# Fitting a minibinder to a helicase helix-turn-helix protein

How can a small protein cover exposed hydrophobic side chains while accommodating the charged ones around them? That is the problem posed by this largely helical site on a helicase helix-turn-helix domain-containing protein from Priestia.

Target sequence: MNSLHIVMLFCLQRLKEERTIYGVYHLLKGKKSAQTIQDGQIYGLSFLFQSFPYLKKSSFDSMITTLVQREAIISKGEHVYQVTEKGHEYVQKWLTTNVLPSSLNGWQYANVTYPFWKRLLVLFQTASNLVYEEKKFVPVTRDEETLRWLKKFLVRNGQNRTELAHQLFQELKDILKETPQLNVEIFVRQFSGYQYAGETNVQIAKEYNIDEHYVHLCQLATVHFIIHMLKKQKDLYKLLQGLLTDFNVVLPLTSSAKATYELMKRNKSFEDIMRIRRLKKSTIEDHLAEIALFVDDFSLSDYVTNDEQEEIKRVYLKLNTNKLKPIKDEVSSSITYFQIRLVLAHLTKERRVTWS

Starting binder: MAKTSKELKKALKKELSEAVSSINGSKKPKTLHEIYEILKDDKEILIKVAEKFVKKEGLSEEILKKFKKGLKESPKSFFIYIALFLEFGIF

Structure prediction before any mutation:
């Protein structure tokens, strides 16, 4: 078993048999659906959102088979799995000798993580080659949006090649000194430069006697830490700030939910939104539940009276479950699934950003 | 001919590994992290390795100054500078 198996077991431990295994796959891959987004918040897994975007379904299914064969999980039917006592022991044993990175914030940075990461890799490669006066190199990415950004960035910041490289070096050094030394080494070895190619995760993993998913997870945590520092220290790291400037704070909303949100900001009622958007009631309800997760001043009382909120909260705490049907069955019949979803989103709005 | 960043990284790791071996006489460390864990509290050895490396490889005094500045900040900053220097090919 590798670190990704451990991450999967951790997710299943938090789900407590209340969701299917495919909820774990969608979370780790970063599917931006209302269900995935809400479950990430409710089960305290939002920090792992989009942590393994390269994960193929076939690879995920193979890992589930391995966990079953190792008796770490047992099927409860309908694609629901229970973590066995042996599964809990695998996680605890792994954690006694390994450290999972603490700076992960996949949800908050969902729209910026991988674009920023690509920009950093190609900027480093370019700065290195320019210092050596080499203009003929194969970029580490073929992503046209990233390369277009790079051209504009270099026009603005690249007049002095040595100054660009020194400033990039200094800013990275200052940020990375606040991260674990092992993570620094894992992070910098992926960079390409003049006359050398960055190492693959497999190559790095071999040297440190760790698995490639752990290498990726450490690199991801370092990217999230860098983005955190850039947002926190806006007057510092002026060169690296330029990698984020066109990524304004963007809520990780679907395009359709974003359109609903714009109408809400214009003070349109639920009924007005249905009429204007020409969408089913249930579709607008999905958008509102998604929006409620991100908007701190979302007015819950516009949809759920104080008496209804208190009743839902009381039943939620009594049943100690995040499954909607048990709560629906116990609350007054006039309370809808939509109202329950909104109250649960509100009660779980504070995100857990750690493994503990 | 001038050495690449990769060749310089290998040369510096070799000097650091030899310094570790001369102290404890046991297994050669395989990674920069293993070297860090052994040498992080021995500033005098780290300075001597940096001076020997810079002289042996014909590198500028500015590079040695940066190694020493990193070490003055902390052993961690010294090893971060080594990691970034060797991967960046800096300057």
């Amino acid at each position: 078993m590798n670190s990704l198996h451990i991450v999967m077991l951790f997710c299943l431990q938090r789900l407590k048999e209340e969701r299917t295994i495919y909820g774990v796959y969608h979370l780790l891959k970063g599917k931006k659906s209302a269900q995935t987004i809400q479950d990430g918040q409710i089960y305290g897994l939002s920090f792992l959102f989009q942590s393994f975007p390269y994960l193929k379904k076939s690879s995920f299914d193979s890992m589930i088979t391995t966990l079953v064969q190792r008796e770490a999980i047992i099927s409860k039917g309908e694609h629901v799995y229970q973590v066995t006592e042996k599964g809990h022991e695998y996680v605890q044993k792994w954690l006694t000798t390994n450290v999972l990175p603490s700076s992960l914030n996949g949800w908050q940075y969902a729209n910026v993580t991988y674009p920023f990461w690509k920009r950093l890799l190609v900027l480093f490669q370019t700065a290195s080659n320019l210092v050596y006066e080499e203009k003929k190199f194969v970029p580490v990415t073929r992503d046209e949006e990233t390369l277009r950004w790079l051209k504009k960035f270099l026009v603005r910041n690249g007049q002095n090649r040595t100054e660009l490289a020194h400033q990039l070096f200094q800013e990275l050094k200052d940020i990375l000194k606040e991260t674990p030394q092992l993570n620094v080494e894992i992070f910098v070895r992926q960079f390409s430069g003049y006359q050398y190619a960055g190492e693959t995760n497999v190559q790095i993993a071999k040297e440190y006697n760790i698995d490639e998913h752990y290498v990726h997870l450490c690199q991801l945590a370092t990217v999230h830490f860098i983005i955190h520092m850039l947002k926190k220290q806006k007057d510092l790291y002026k060169l690296l700030q330029g990698l984020l400037t066109d990524f304004n704070v963007v809520l990780p909303l679907t395009s359709s939910a974003k359109a609903t949100y714009e109408l809400m900001k214009r003070n349109k009622s639920f009924e007005d939104i249905m009429r204007i958007r020409r969408l089913k009631k249930s579709t607008i309800e999905d958008h509102l539940a998604e929006i409620a997760l991100f908007v701190d001043d979302f007015s819950l009382s516009d949809y759920v009276t104080n008496d209804e909120q208190e009743e839902i909260k009381r039943v939620y705490l009594k049943l100690n479950t995040n499954k909607l049907k048990p709560i629906k069955d116990e609350v007054s019949s006039s309370i809808t699934y939509f109202q329950i979803r909104l109250v649960l989103a509100h009660l779980t709005k504070e995100r857990r950003v750690t493994w503990s | 001919m001038a050495k690449t960043s990769k060749e310089l990284k290998k040369a510096l790791k070799k000097e650091l590994s030899e310094a570790v071996s001369s102290i404890n006489g046991s297994k050669k460390p395989k990674t920069l992290h293993e070297i860090y864990e052994i040498l992080k509290d021995d500033k005098e050895i780290l300075i001597k390795v940096a001076e020997k490396f810079v002289k042996k490889e014909g590198l500028s005094e500015e590079i040695l100054k940066k190694f020493k500045k990193g070490l003055k900040e902390s052993p961690k900053s010294f090893f971060i500078y080594i990691a970034l220097f060797l991967e960046f090919g800096i300057f």

All structures and outcomes here are computed, not measured. Each variant is compared with the parent sequence, the best design up to that point. Substitutions are always in the 91-residue binder, and every residue numbered above 100 belongs to the target.

## 1. L84Q + E87K

True or false: L84Q + E87K would boost affinity for the target. False; predicted affinity falls sharply.

In the parent sequence, both positions lie on binder helix 5. L84 packs against target F169, K173 and V188, and E87 against V188 and R189. The variant has no reliable pose. A polar glutamine may suit the leucine's hydrophobic surroundings poorly, but this pair cannot separate the two effects.

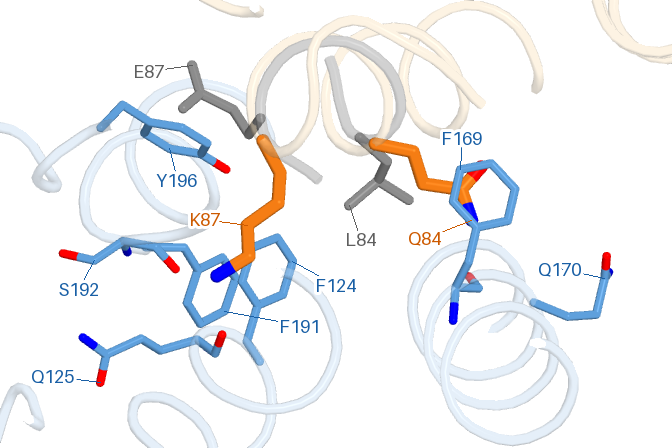
L84Q + E87K laid onto the parent's pose near target F124, F169 and Y196, with old side chains gray, new ones orange and target residues blue. Throughout, dashed lines are the polar contacts of just the one model drawn; the text goes by what most predictions agree on, which may be fewer bonds.

## 2. H33Y + F91S

So if I introduce H33Y + F91S, does binding go down? No, it is predicted to go up.

On helix 2, H33 touches target L182. Tyrosine keeps that contact, adds Q181 and hydrogen-bonds through its backbone to E185. At the binder's tip, serine gives up F91's packing against H166. The larger ring at 33 may outweigh that loss, though neither substitution is tested alone. Both are carried forward.

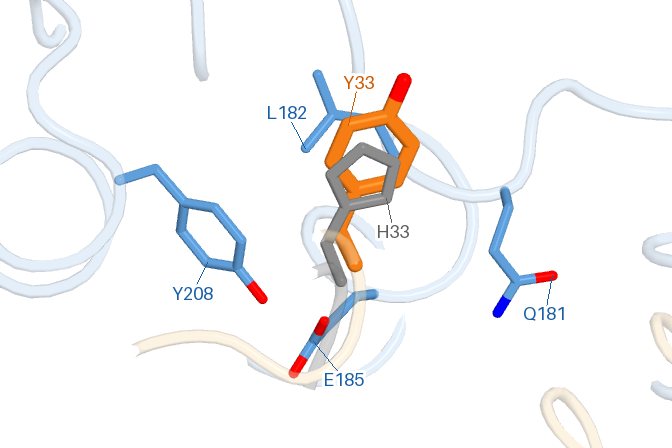
H33Y beside target Q181, L182, E185 and Y208.

## 3. L32G

Which better describes L32G: a stronger binder than the parent sequence, or a weaker one? A much weaker one, by prediction.

L32 only grazes target E185, yet glycine leaves no convincing pose. So small a contact hardly explains the result. Glycine's flexibility may unsettle helix 2.

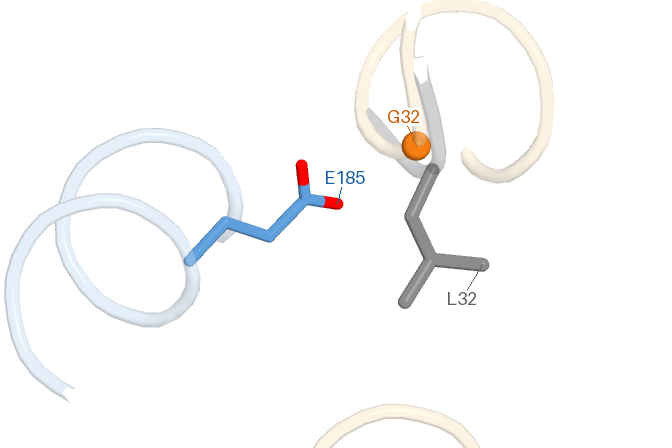
L32G near target E185.

## 4. I80V

Briefly: I80V and binding? It improves predicted binding.

I80, on helix 5, rests against target K173, L176 and K177. Valine keeps these contacts and adds V184. Being one carbon smaller, it may let the helix settle more snugly. V80 joins the parent sequence.

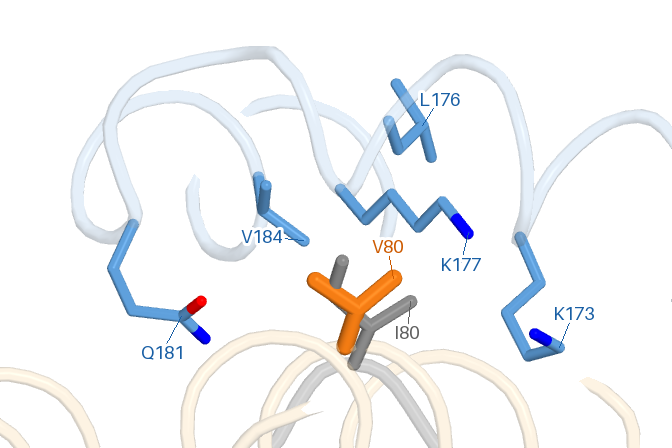
I80V among target K173, L176, K177 and V184.

## 5. E87K

Would E87K be a stronger or a weaker candidate for binding the target? Neither; the models make it about equivalent.

E87 now packs only against target V188. Lysine also reaches F124, R189, F191 and Y196, and hydrogen-bonds to the backbones of R189 and F191. Elsewhere, binder Y33 and Y36 lose Q181, and G89 loses its hydrogen bond to Y132. Gains and losses may cancel, and the parent sequence stays.

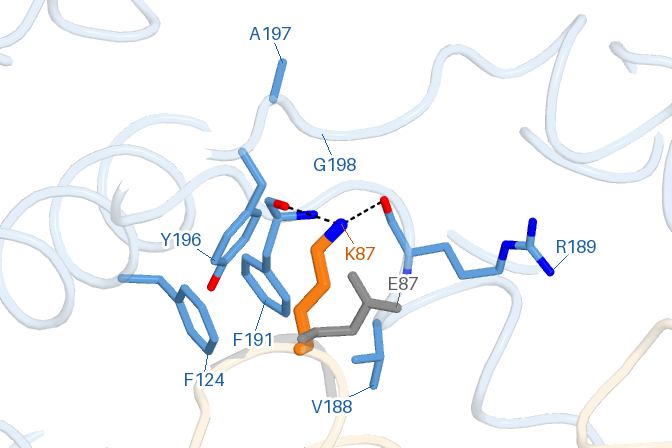
E87K with target F124, V188, R189, F191 and Y196.

## 6. Y36W + L84R

True or false: Y36W + L84R would raise affinity. False; computed affinity drops steeply.

Y36, on helix 2, touches target Q181, while L84 nestles among F169, L172, K173, L176 and V188. No dependable pose emerges for the variant. Burying arginine's charge in that patch is a likely cost, though the bulkier tryptophan could contribute.

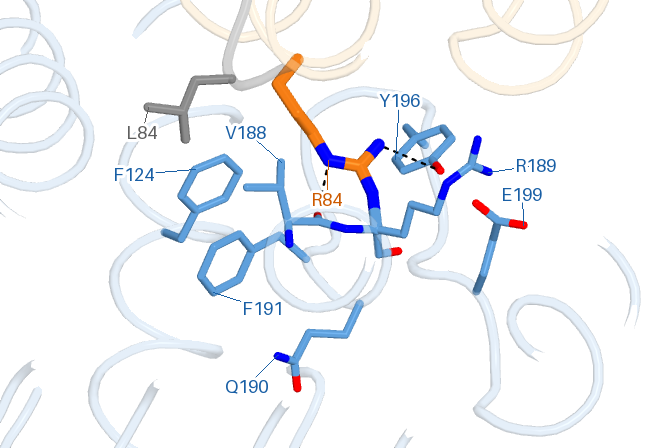
L84R with target F124, V188, R189 and Y196.

## 7. K30Y + L32E + I90E

So if I introduce K30Y + L32E + I90E, does binding go down? Yes, it is predicted to drop.

All three original residues touch the target only lightly. In the loops, Y30 finds no lasting partner and E90 loses I90's slight contact with F169. E32 gains a salt bridge to R189 and a hydrogen bond to Y208, but sits near the acidic E185 and E207. Repulsion may offset those gains, although the cause is not isolated.

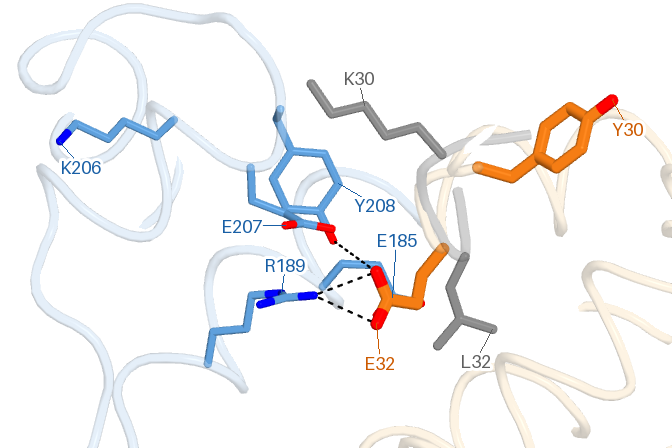
L32E and K30Y near target E185, R189, E207 and Y208.

## 8. L84Y + E87F

Is L84Y + E87F better described as a stronger binder or a weaker one? A far weaker one, in the models.

Two aromatic rings replace neighbours on helix 5 that both pack against target V188, and no trustworthy pose results. Crowding is plausible. Each replacement of L84 so far accompanies a large loss, though always alongside another substitution.

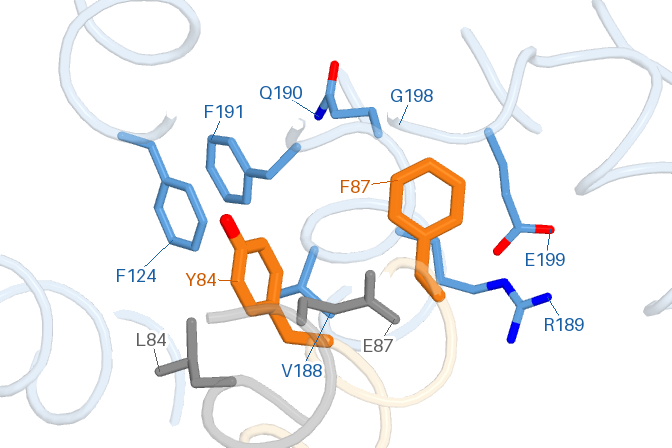
L84Y + E87F laid onto the parent's pose near target F124, V188, R189 and F191.

## 9. K30R + K76H + F85L

Briefly: K30R + K76H + F85L and binding? They severely impair predicted binding.

R30 brushes target E207 as lysine does, and L85 retains F85's contact with F169. On helix 5, H76 keeps K76's partners and adds hydrogen bonds to Q181 and the K177 backbone. However, binder E73 and V80 lose K177, and E87 trades V188 for F124. These shifts do not clearly explain so large a decline.

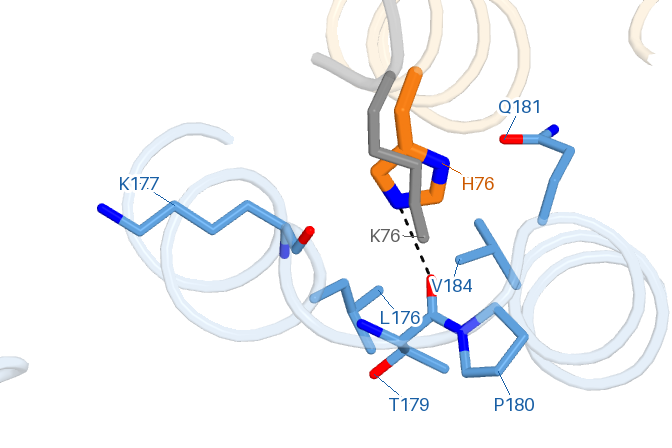
K76H beside target K177, T179, P180 and Q181.

## 10. F79L

Would F79L be a stronger or a weaker candidate? Much weaker, the prediction suggests.

F79, on helix 5, makes only glancing contact with target Q181, but the leucine variant has no reliable pose. The interface offers little explanation. The ring may instead support the binder's own fold.

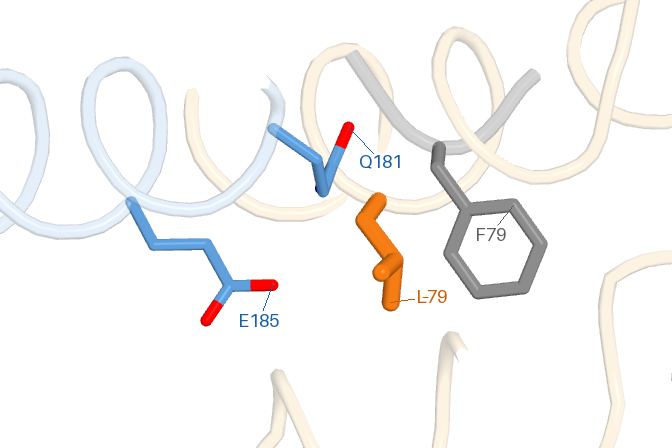
F79L near target Q181 and E185.

## 11. K76H + E87K

True or false: K76H + E87K would boost affinity. True; predicted affinity goes up.

H76 again adds hydrogen bonds to target Q181 and the K177 backbone. K87 again extends beyond V188 to F124 and Y196, bonding to the R189 and F191 backbones. Since E87K alone is neutral on the same parent sequence, histidine appears to supply the gain, at least alongside K87. Its presence in variant 9 suggests that context matters. Both substitutions are kept.

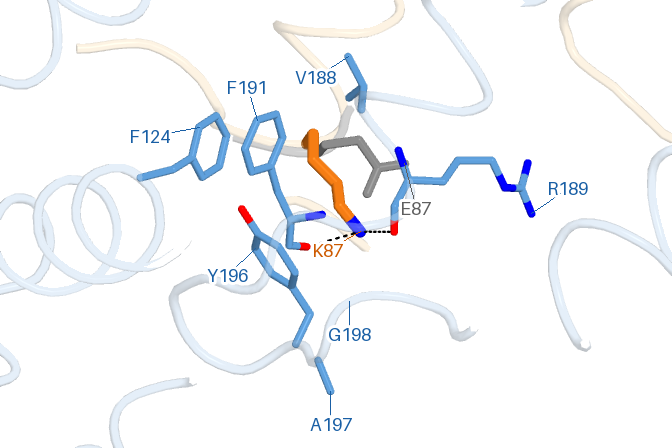
E87K with target F124, R189, F191 and Y196.

## 12. K9E + L32F + F88L

So if I introduce K9E + L32F + F88L, does binding go down? No, modelled binding goes up.

On helix 1, K9 has no steady partner, whereas glutamate forms a salt bridge with target R189. F32 lightly touches E185, R189 and Y208, in place of leucine's packing on E185. On helix 5, L88 loses A127 but keeps F124, S128 and F169. The new charge pair is a plausible contributor, though credit belongs to the set. All three are carried forward.

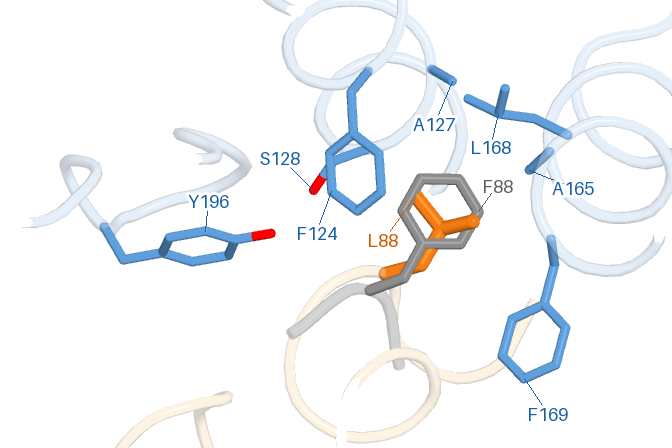
F88L among target F124, A127, S128 and F169.

## 13. Y33L + F85M + L88A

Which describes Y33L + F85M + L88A: a stronger binder or a weaker one? A much weaker one, as computed.

L33 loses tyrosine's contact with target Y208. M85 still touches F169, but A88 no longer reaches it. Thinner packing may be responsible, with no single substitution isolated. The parent sequence stays.

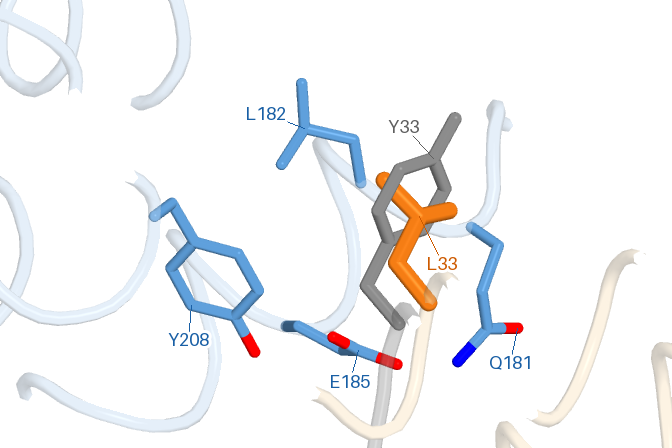
Y33L beside target Q181, L182, E185 and Y208.

## What this target wants

The best design is variant 12, combining K9E + L32F + H33Y + K76H + I80V + E87K + F88L + F91S. It has a confidently modelled interface and far better predicted binding than the starting binder.

Final sequence: MAKTSKELEKALKKELSEAVSSINGSKKPKTFYEIYEILKDDKEILIKVAEKFVKKEGLSEEILKKFKKGLKESPHSFFVYIALFLKLGIS

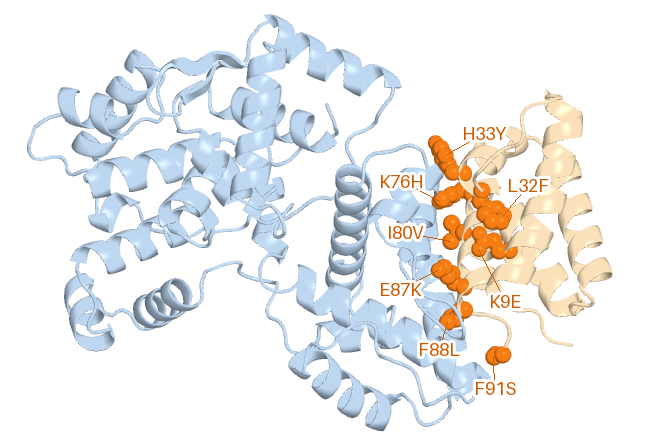
The final complex, with the target pale blue, the binder pale orange and side chains that differ from the start as orange spheres.

The predictions favor a hydrophobic face on binder helix 5: compact V80 against target L176 and V184, L84 against F169, L172 and V188, aromatic Y81 and F85 on F169, and L88 on F124. Around it, they favor H76 together with K87, both hydrogen-bonding to the target's backbone. Y33 against L182 and Y208, and acidic E9 opposite R189, complete the arrangement, although their support comes from combined substitutions.

The clearest things to avoid are glycine at 32 and leucine at 79, where light target contact does not make a residue dispensable. More tentatively, the predictions disfavor polar, charged or bulky replacements for L84, an acid at 32, and trimming the side chains at 33, 85 and 88 together.